Interviewer: The target is a TfoX N-terminal domain-containing protein from Alphaproteobacteria: MDDRLKTEWYKLVRAMMAAHSDIESGRMMSADALLCRGKVFVFFSTKGGGIGLGARVGREADVSMLGLSHWQHLAPFKTKPPMKDWIVVGEADQAQWRKVADHCYKKALKRT

The starting nanobody, numbered sequentially like the target, is: EVQLVESGGGLVQAGGSLRLSCVASGIDFEFNIMAWYRQPPGNERDWVATIDDDDTEYADSVKGRFTVSRDNAKNTLYLQMNSLEPEDTATYYCWDFEEQIWGQGTLVTVSS

Predicted complex (target, then binder):
Amino acid sequence: MDDRLKTEWYKLVRAMMAAHSDIESGRMMSADALLCRGKVFVFFSTKGGGIGLGARVGREADVSMLGLSHWQHLAPFKTKPPMKDWIVVGEADQAQWRKVADHCYKKALKRT
Amino acid sequence: EVQLVESGGGLVQAGGSLRLSCVASGIDFEFNIMAWYRQPPGNERDWVATIDDDDTEYADSVKGRFTVSRDNAKNTLYLQMNSLEPEDTATYYCWDFEEQIWGQGTLVTVSS
């Protein structure tokens, strides 16, 4: 299962980088990530909310607009509360990863 | 406004040691997750170490030689680098998870 989701992550990376010349690959600490203008907007999460797409949606994001059934706020640190501006989108909504990544990319452009 | 200022870089011979500092302002330092990255000349910036409270994580290439720590009273993040190798030559950056802000970097040159 981890291998299948990692394969889907690589497919997403190729699609996003092919679509946008200002997206770069990089690292969110130990995790593989995509960056826009030096800031991570999605990464492949293995902790803090299950295995899936980590995505910076913003503190005031209405996640319900993304059509997700099963998501959690990122919580990689057991002694700290979940991160309100990040979510993890797992296998149940893997088909929605591209839509989520597109959304977060657009928000990243506005932060700069 | 978040600001991170690195210092302590310099020229050192292989086998030597340096301690880098990163003074942070404009963040809730005690509860933030902090990291060190480095960018070797002509290469991409890559992750070195992360600290969350007392929990630390290191890239394989620096395990056992580098130690990340922090002093919350001084809002300062440290990187103790021992047994330095020429391959450790890079500009070292501190980074905060919450805002994804970088410092200006401090250059470490390790001569053979």

Designer: All structures and binding outcomes here come from computed models of the complex, not from measurements.

Interviewer: The first trial changes the binder's Ile33 to Tyr in CDR1 and Asp52 to Glu in CDR2. What happens?

Designer: Predicted binding is much weaker, so the starting design stays. Both original residues rest against the target's Phe77 and Lys80, and Asp52 forms a salt bridge with that lysine. Larger side chains may crowd the spot, but the variant cannot be placed reliably, and neither edit can be singled out.

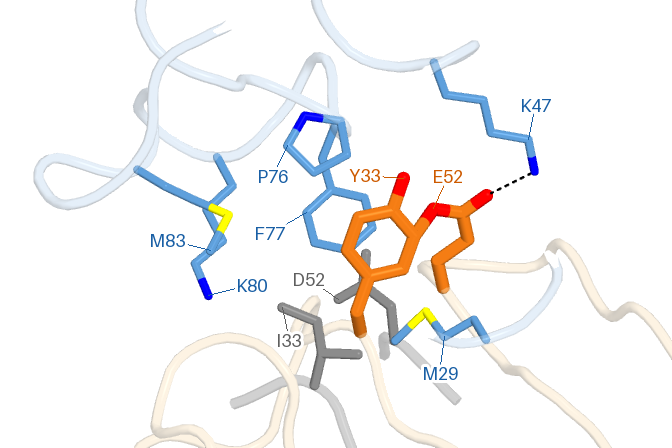
Ile33 to Tyr and Asp52 to Glu near target Phe77 and Lys80, with old side chains gray, new ones orange and target residues blue. Each close-up shows one of several predicted models, with close polar atoms joined by dashes; some don't hold up in repeat predictions, and the text doesn't count them.

Interviewer: What about the binder's Phe31 to Asp, in CDR1?

Designer: Predicted binding is essentially unchanged, and the edit is not kept. Either side chain only grazes the target's Lys80. The binder's Asp53 gains a salt bridge to that lysine, with no evident net benefit.

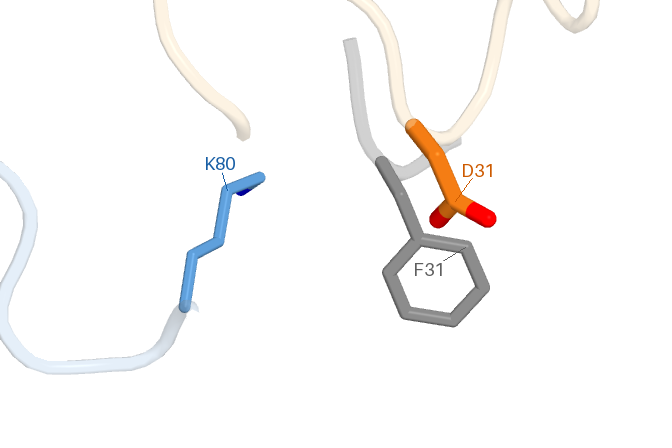
Phe31 to Asp beside target Lys80.

Interviewer: And Trp95 to Tyr, in the binder's CDR3?

Designer: That is predicted to destabilize the complex severely, so Trp95 stays. Its broad ring lies against the target's Met28 and Met29. Tyrosine offers less nonpolar surface to those methionines, a plausible cause, though the variant's model is too uncertain to show its contacts.

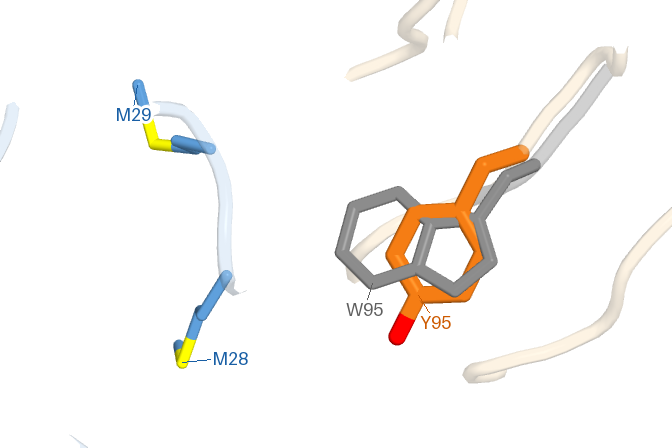
Trp95 to Tyr with target Met28 and Met29.

Interviewer: How does the binder fare with Asp52 to Phe?

Designer: It is predicted to bind more tightly and becomes the best design so far. The salt bridge to the target's Lys80 goes, but the new ring meets Pro76 and Phe77, while the binder's Ile33 shifts toward target Met29 and Pro76. Covering this nonpolar surface seems worth more than the charge pair.

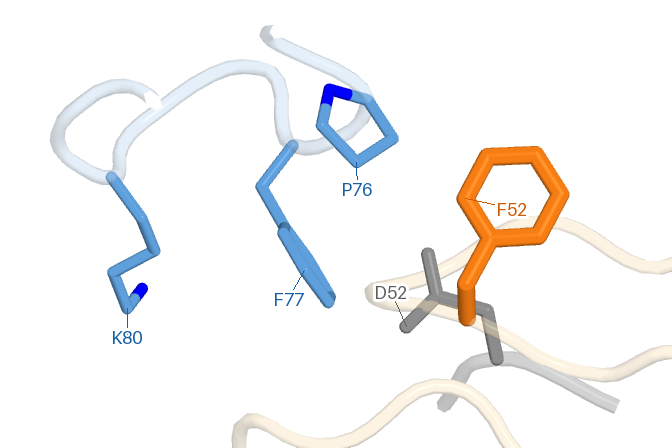
Asp52 to Phe with target Pro76, Phe77 and Lys80.

Interviewer: Next come the binder's Phe29 to Ile in CDR1 and Phe97 to Leu in CDR3.

Designer: Together they are computed to be unfavorable, and both are dropped. Binder position 29 has no consistent contact either way. Phe97 touches the target's Met28, Met29, Met83 and Trp86, whereas leucine retains only Met28 and Met83. Contacts around CDR1 also shift, so the cause could lie with either edit.

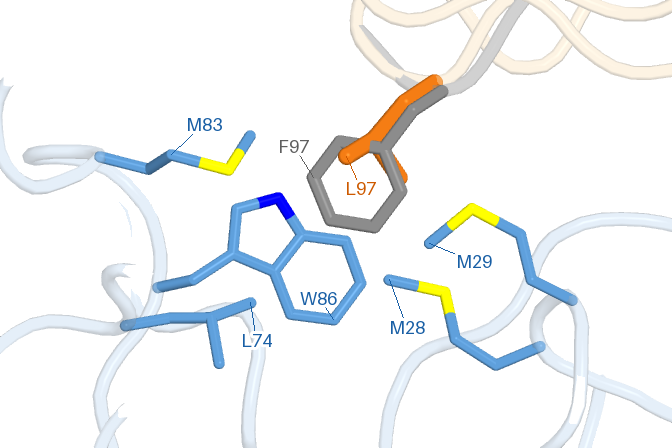
Phe97 to Leu among target Met28, Met29, Met83 and Trp86.

Interviewer: What comes of the binder's Phe31 to Asn with Asp55 to Glu, in CDR2?

Designer: Predicted binding is stronger, and both edits carry forward. Asp55 has no lasting contact, but the longer glutamate reaches the target's Phe77 and Lys78 and hydrogen-bonds to the Lys78 backbone. Position 31 trades side-chain packing against target Lys80 for a hydrogen bond from its own backbone, and the binder's Asp46 gains a salt bridge to target Arg27. The extra reach plausibly helps, though this trial cannot divide the credit.

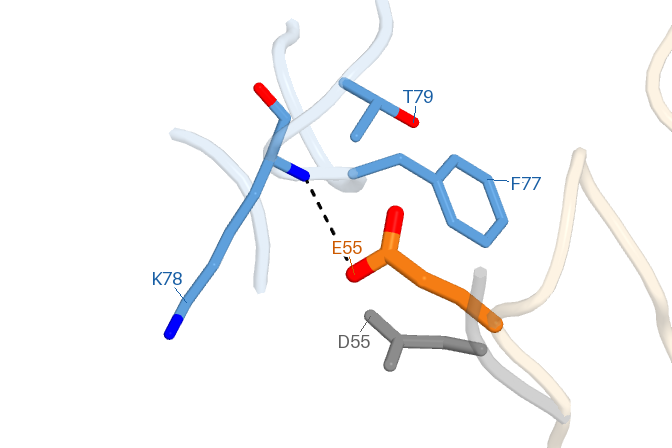
Asp55 to Glu beside target Phe77, Lys78 and Thr79.

Interviewer: Now the binder's Phe97 to Leu on its own?

Designer: This is predicted to stabilize the complex, giving a new best design so far. Leucine gives up the target's Met29 but stays against Met28, Met83 and Trp86, and may fit among them more comfortably than a rigid ring. The earlier setback may therefore reflect Phe29 to Ile, although the surrounding sequence has also changed.

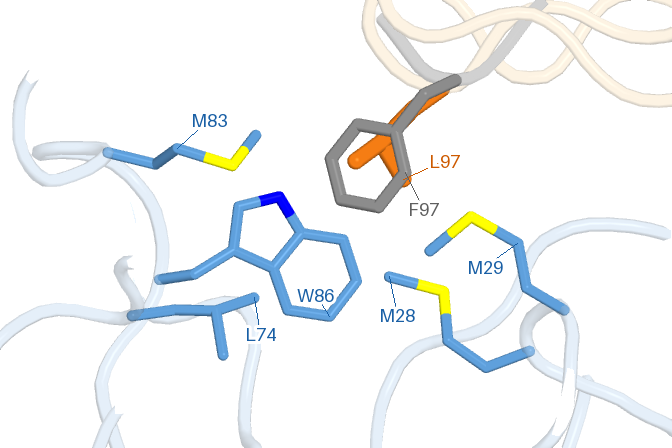
Phe97 to Leu with target Met28, Met29, Met83 and Trp86.

Interviewer: Suppose the binder takes Asn31 to His and Leu97 to Ile.

Designer: Predicted binding stays about level, so neither is adopted. Histidine keeps the backbone hydrogen bond to the target's Lys80, which needs no particular side chain. Isoleucine holds Met28 and Met83 but loses Trp86, suggesting some latitude in shape here.

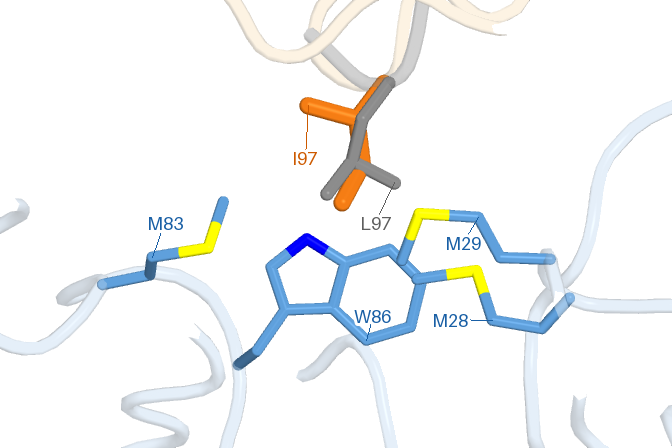
Leu97 to Ile near target Met28, Met83 and Trp86.

Interviewer: What about the binder's Asn32 to Ser in CDR1 and Thr50 to Asn in CDR2?

Designer: The pair is computed to be favorable and joins the best design so far. Position 32 has no regular contact before or after, and position 50 sits against the target's Met29 in both. Elsewhere, the binder's Glu98 gains a salt bridge to target Arg56, while Leu97 leaves target Trp86. The edited residues' own contacts do not explain the gain.

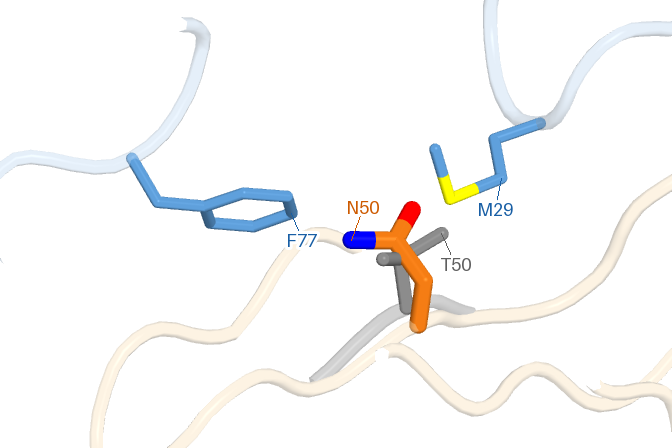
Thr50 to Asn with target Met29 and Phe77.

Interviewer: Then Phe52 to Arg and Asp53 to Glu, both in the binder's CDR2?

Designer: The variant is predicted to bind more weakly and is set aside. Phe52 by now lies against the target's Phe77, Thr79 and Lys80, while arginine meets only Pro76. Glu53 reaches Phe77 and hydrogen-bonds to Lys78 and Thr79, which Asp53 does not, but the binder's Ile33 and Glu55 lose packing. The new bonds apparently cannot offset the lost nonpolar contact.

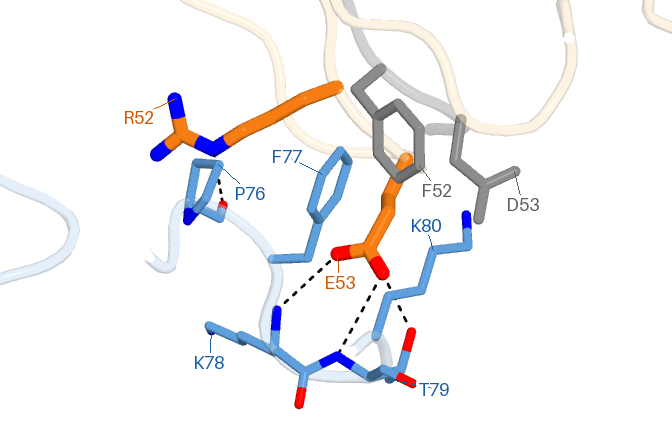
Phe52 to Arg and Asp53 to Glu along target Pro76 through Lys80.

Interviewer: And the binder's Asp53 to Gln with Gln100 to Lys, in CDR3?

Designer: Predicted binding is far weaker, so both are discarded. Asp53 just brushes the target's Thr79, whereas Gln100 nestles against Lys39 and Val40 and hydrogen-bonds to the Val40 backbone. A positive charge beside Lys39 could be repelled, but with no trustworthy binding arrangement and two edits at once, that is conjecture.

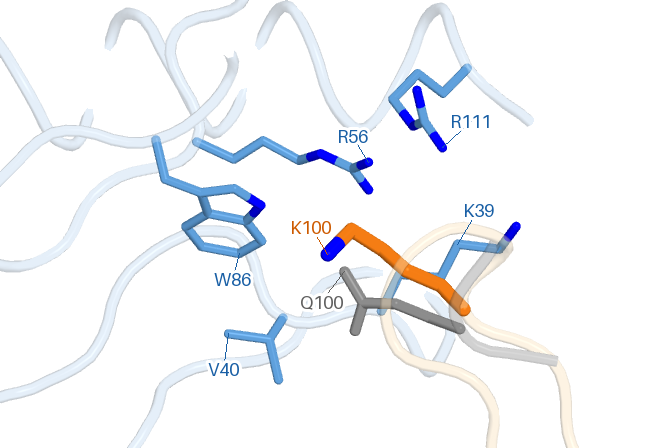
Gln100 to Lys, overlaid on the earlier design's pose, near target Lys39, Val40 and Arg56.

Interviewer: What does the binder's Ile33 to Lys do?

Designer: It is predicted to destabilize the complex, and Ile33 remains. Isoleucine touches the target's Met29, Phe77, Lys80 and Met83. Lysine keeps only Met29 from that group, adding a hydrogen bond to the Pro76 backbone. This largely nonpolar site seems to prefer a compact hydrophobic side chain.

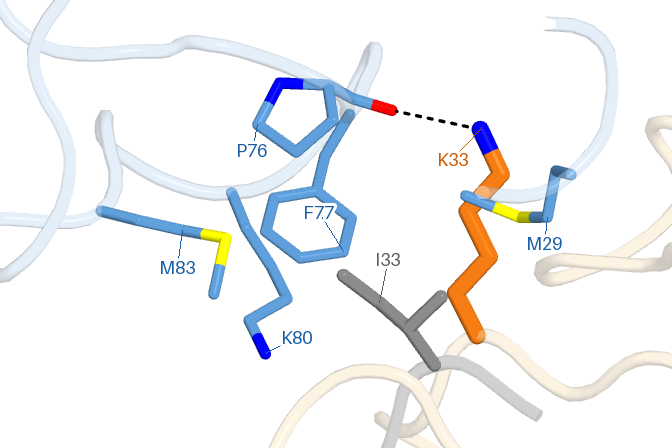
Ile33 to Lys among target Met29, Pro76, Phe77, Lys80 and Met83.

Interviewer: How about the binder's Glu55 to Asp with Glu99 to Val, in CDR3?

Designer: Predicted binding is weaker, and neither is retained. Glu55 here hydrogen-bonds to the backbone of the target's Lys78 and Thr79, and to the Thr79 side chain. The shorter aspartate merely touches Phe77. Val99 preserves the main-chain hydrogen bond to target Lys39, so lost reach at 55 is the likelier, though unproven, cause.

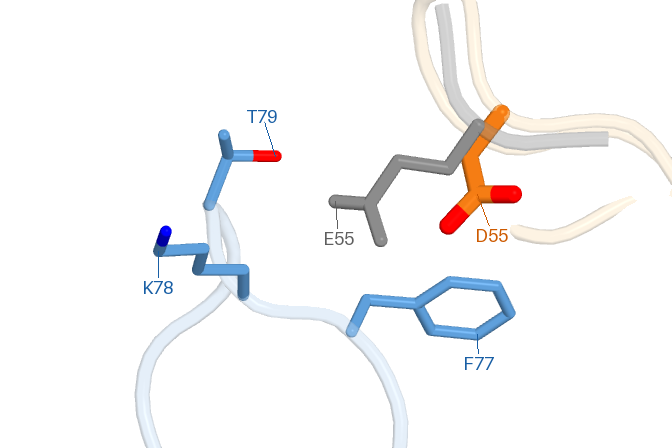
Glu55 to Asp beside target Phe77, Lys78 and Thr79.

Interviewer: And the binder's Glu55 to Leu?

Designer: That is computed to be strongly unfavorable, so glutamate stays. Leucine still meets the target's Phe77, but its side chain cannot hydrogen-bond to Lys78 or Thr79. A new salt bridge between binder Asp53 and target Lys80 does not compensate. Nonpolar contact alone seems insufficient here.

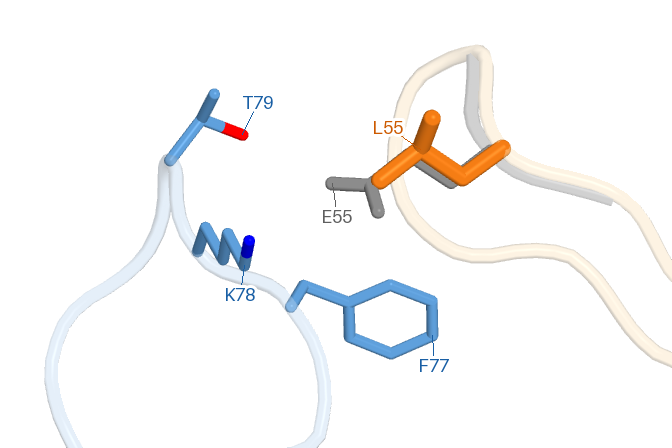
Glu55 to Leu with target Phe77, Lys78 and Thr79.

Interviewer: What if the binder's Phe52 goes to Leu?

Designer: The design is predicted to bind more weakly, and Phe52 is kept. Leucine touches the target's Pro76 and Phe77 but loses Thr79 and Lys80, and the binder's Glu55 loses its hydrogen bonds to the target backbone. The larger ring may both cover the loop and hold it within reach of Glu55.

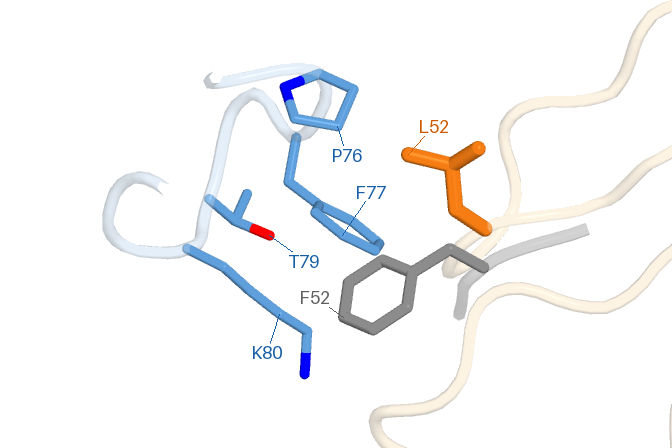
Phe52 to Leu near target Pro76, Phe77, Thr79 and Lys80.

Interviewer: What follows from the binder's Phe52 to Ser and Gln100 to Asn?

Designer: They are predicted to destabilize the complex greatly, and the best design so far stands. Serine retains only the target's Phe77, and Glu55 again loses its bonds to the target backbone. Asn100 keeps its hydrogen bond to the Val40 backbone and stays near Lys39, but trades packing on Val40 for Arg56. Losing the ring probably matters, though either edit could contribute.

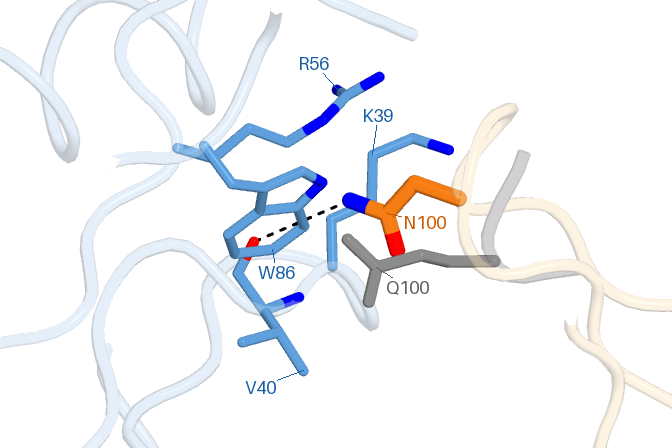
Gln100 to Asn with target Lys39, Val40 and Arg56.

Interviewer: And the binder's Glu55 to Thr?

Designer: Predicted binding is weaker, so it is not taken up. Threonine touches the target's Phe77 without bonding to Lys78 or Thr79, and the salt bridge from binder Glu98 to target Arg56 disappears. As with aspartate, a short polar side chain seems unable to span the gap.

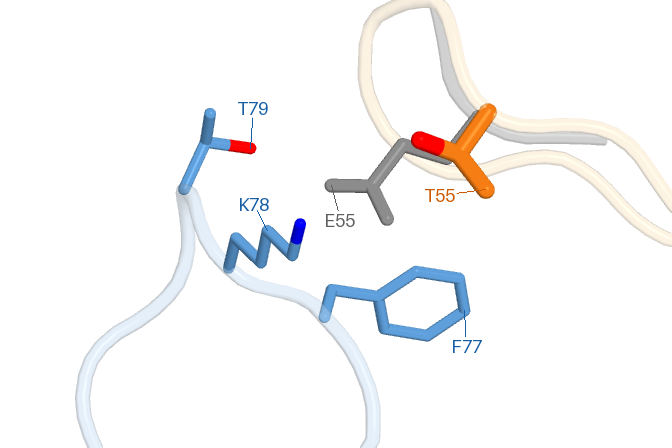
Glu55 to Thr beside target Phe77, Lys78 and Thr79.

Interviewer: Which design is best overall?

Designer: The one carrying Phe31 to Asn, Asn32 to Ser, Thr50 to Asn, Asp52 to Phe, Asp55 to Glu and Phe97 to Leu. It is predicted to bind much more tightly than the start, with a confidently modelled interface. Its sequence is: EVQLVESGGGLVQAGGSLRLSCVASGIDFENSIMAWYRQPPGNERDWVANIFDDETEYADSVKGRFTVSRDNAKNTLYLQMNSLEPEDTATYYCWDLEEQIWGQGTLVTVSS

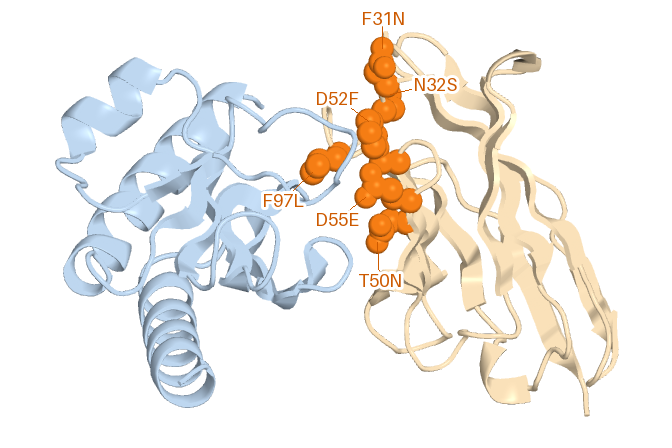
The final complex, with the target pale blue, the binder pale orange and side chains that differ from the start as orange spheres.

Interviewer: So what does this target want from a binder?

Designer: The predictions favor nonpolar cover for the target's Met28, Met29, Phe77 and Met83. The binder supplies it with compact Ile33, aromatic Phe52, broad Trp95 and a medium aliphatic residue such as Leu97, with framework Trp47 also against Met29. At 55 they favor glutamate, which is long and polar enough to bond with target Lys78 and Thr79.

Around that core, the modelled binder's Tyr37 and Gln100 hydrogen-bond to the target backbone, while Asp46, Glu57 and Glu98 pair with target Arg27, Lys47 and Arg56 respectively, though no trial isolates these contributions. Binder position 31 appears tolerant. The predictions argue against lysine at 33, shrinking Trp95, a smaller or charged residue at 52, and a short or purely nonpolar side chain at 55.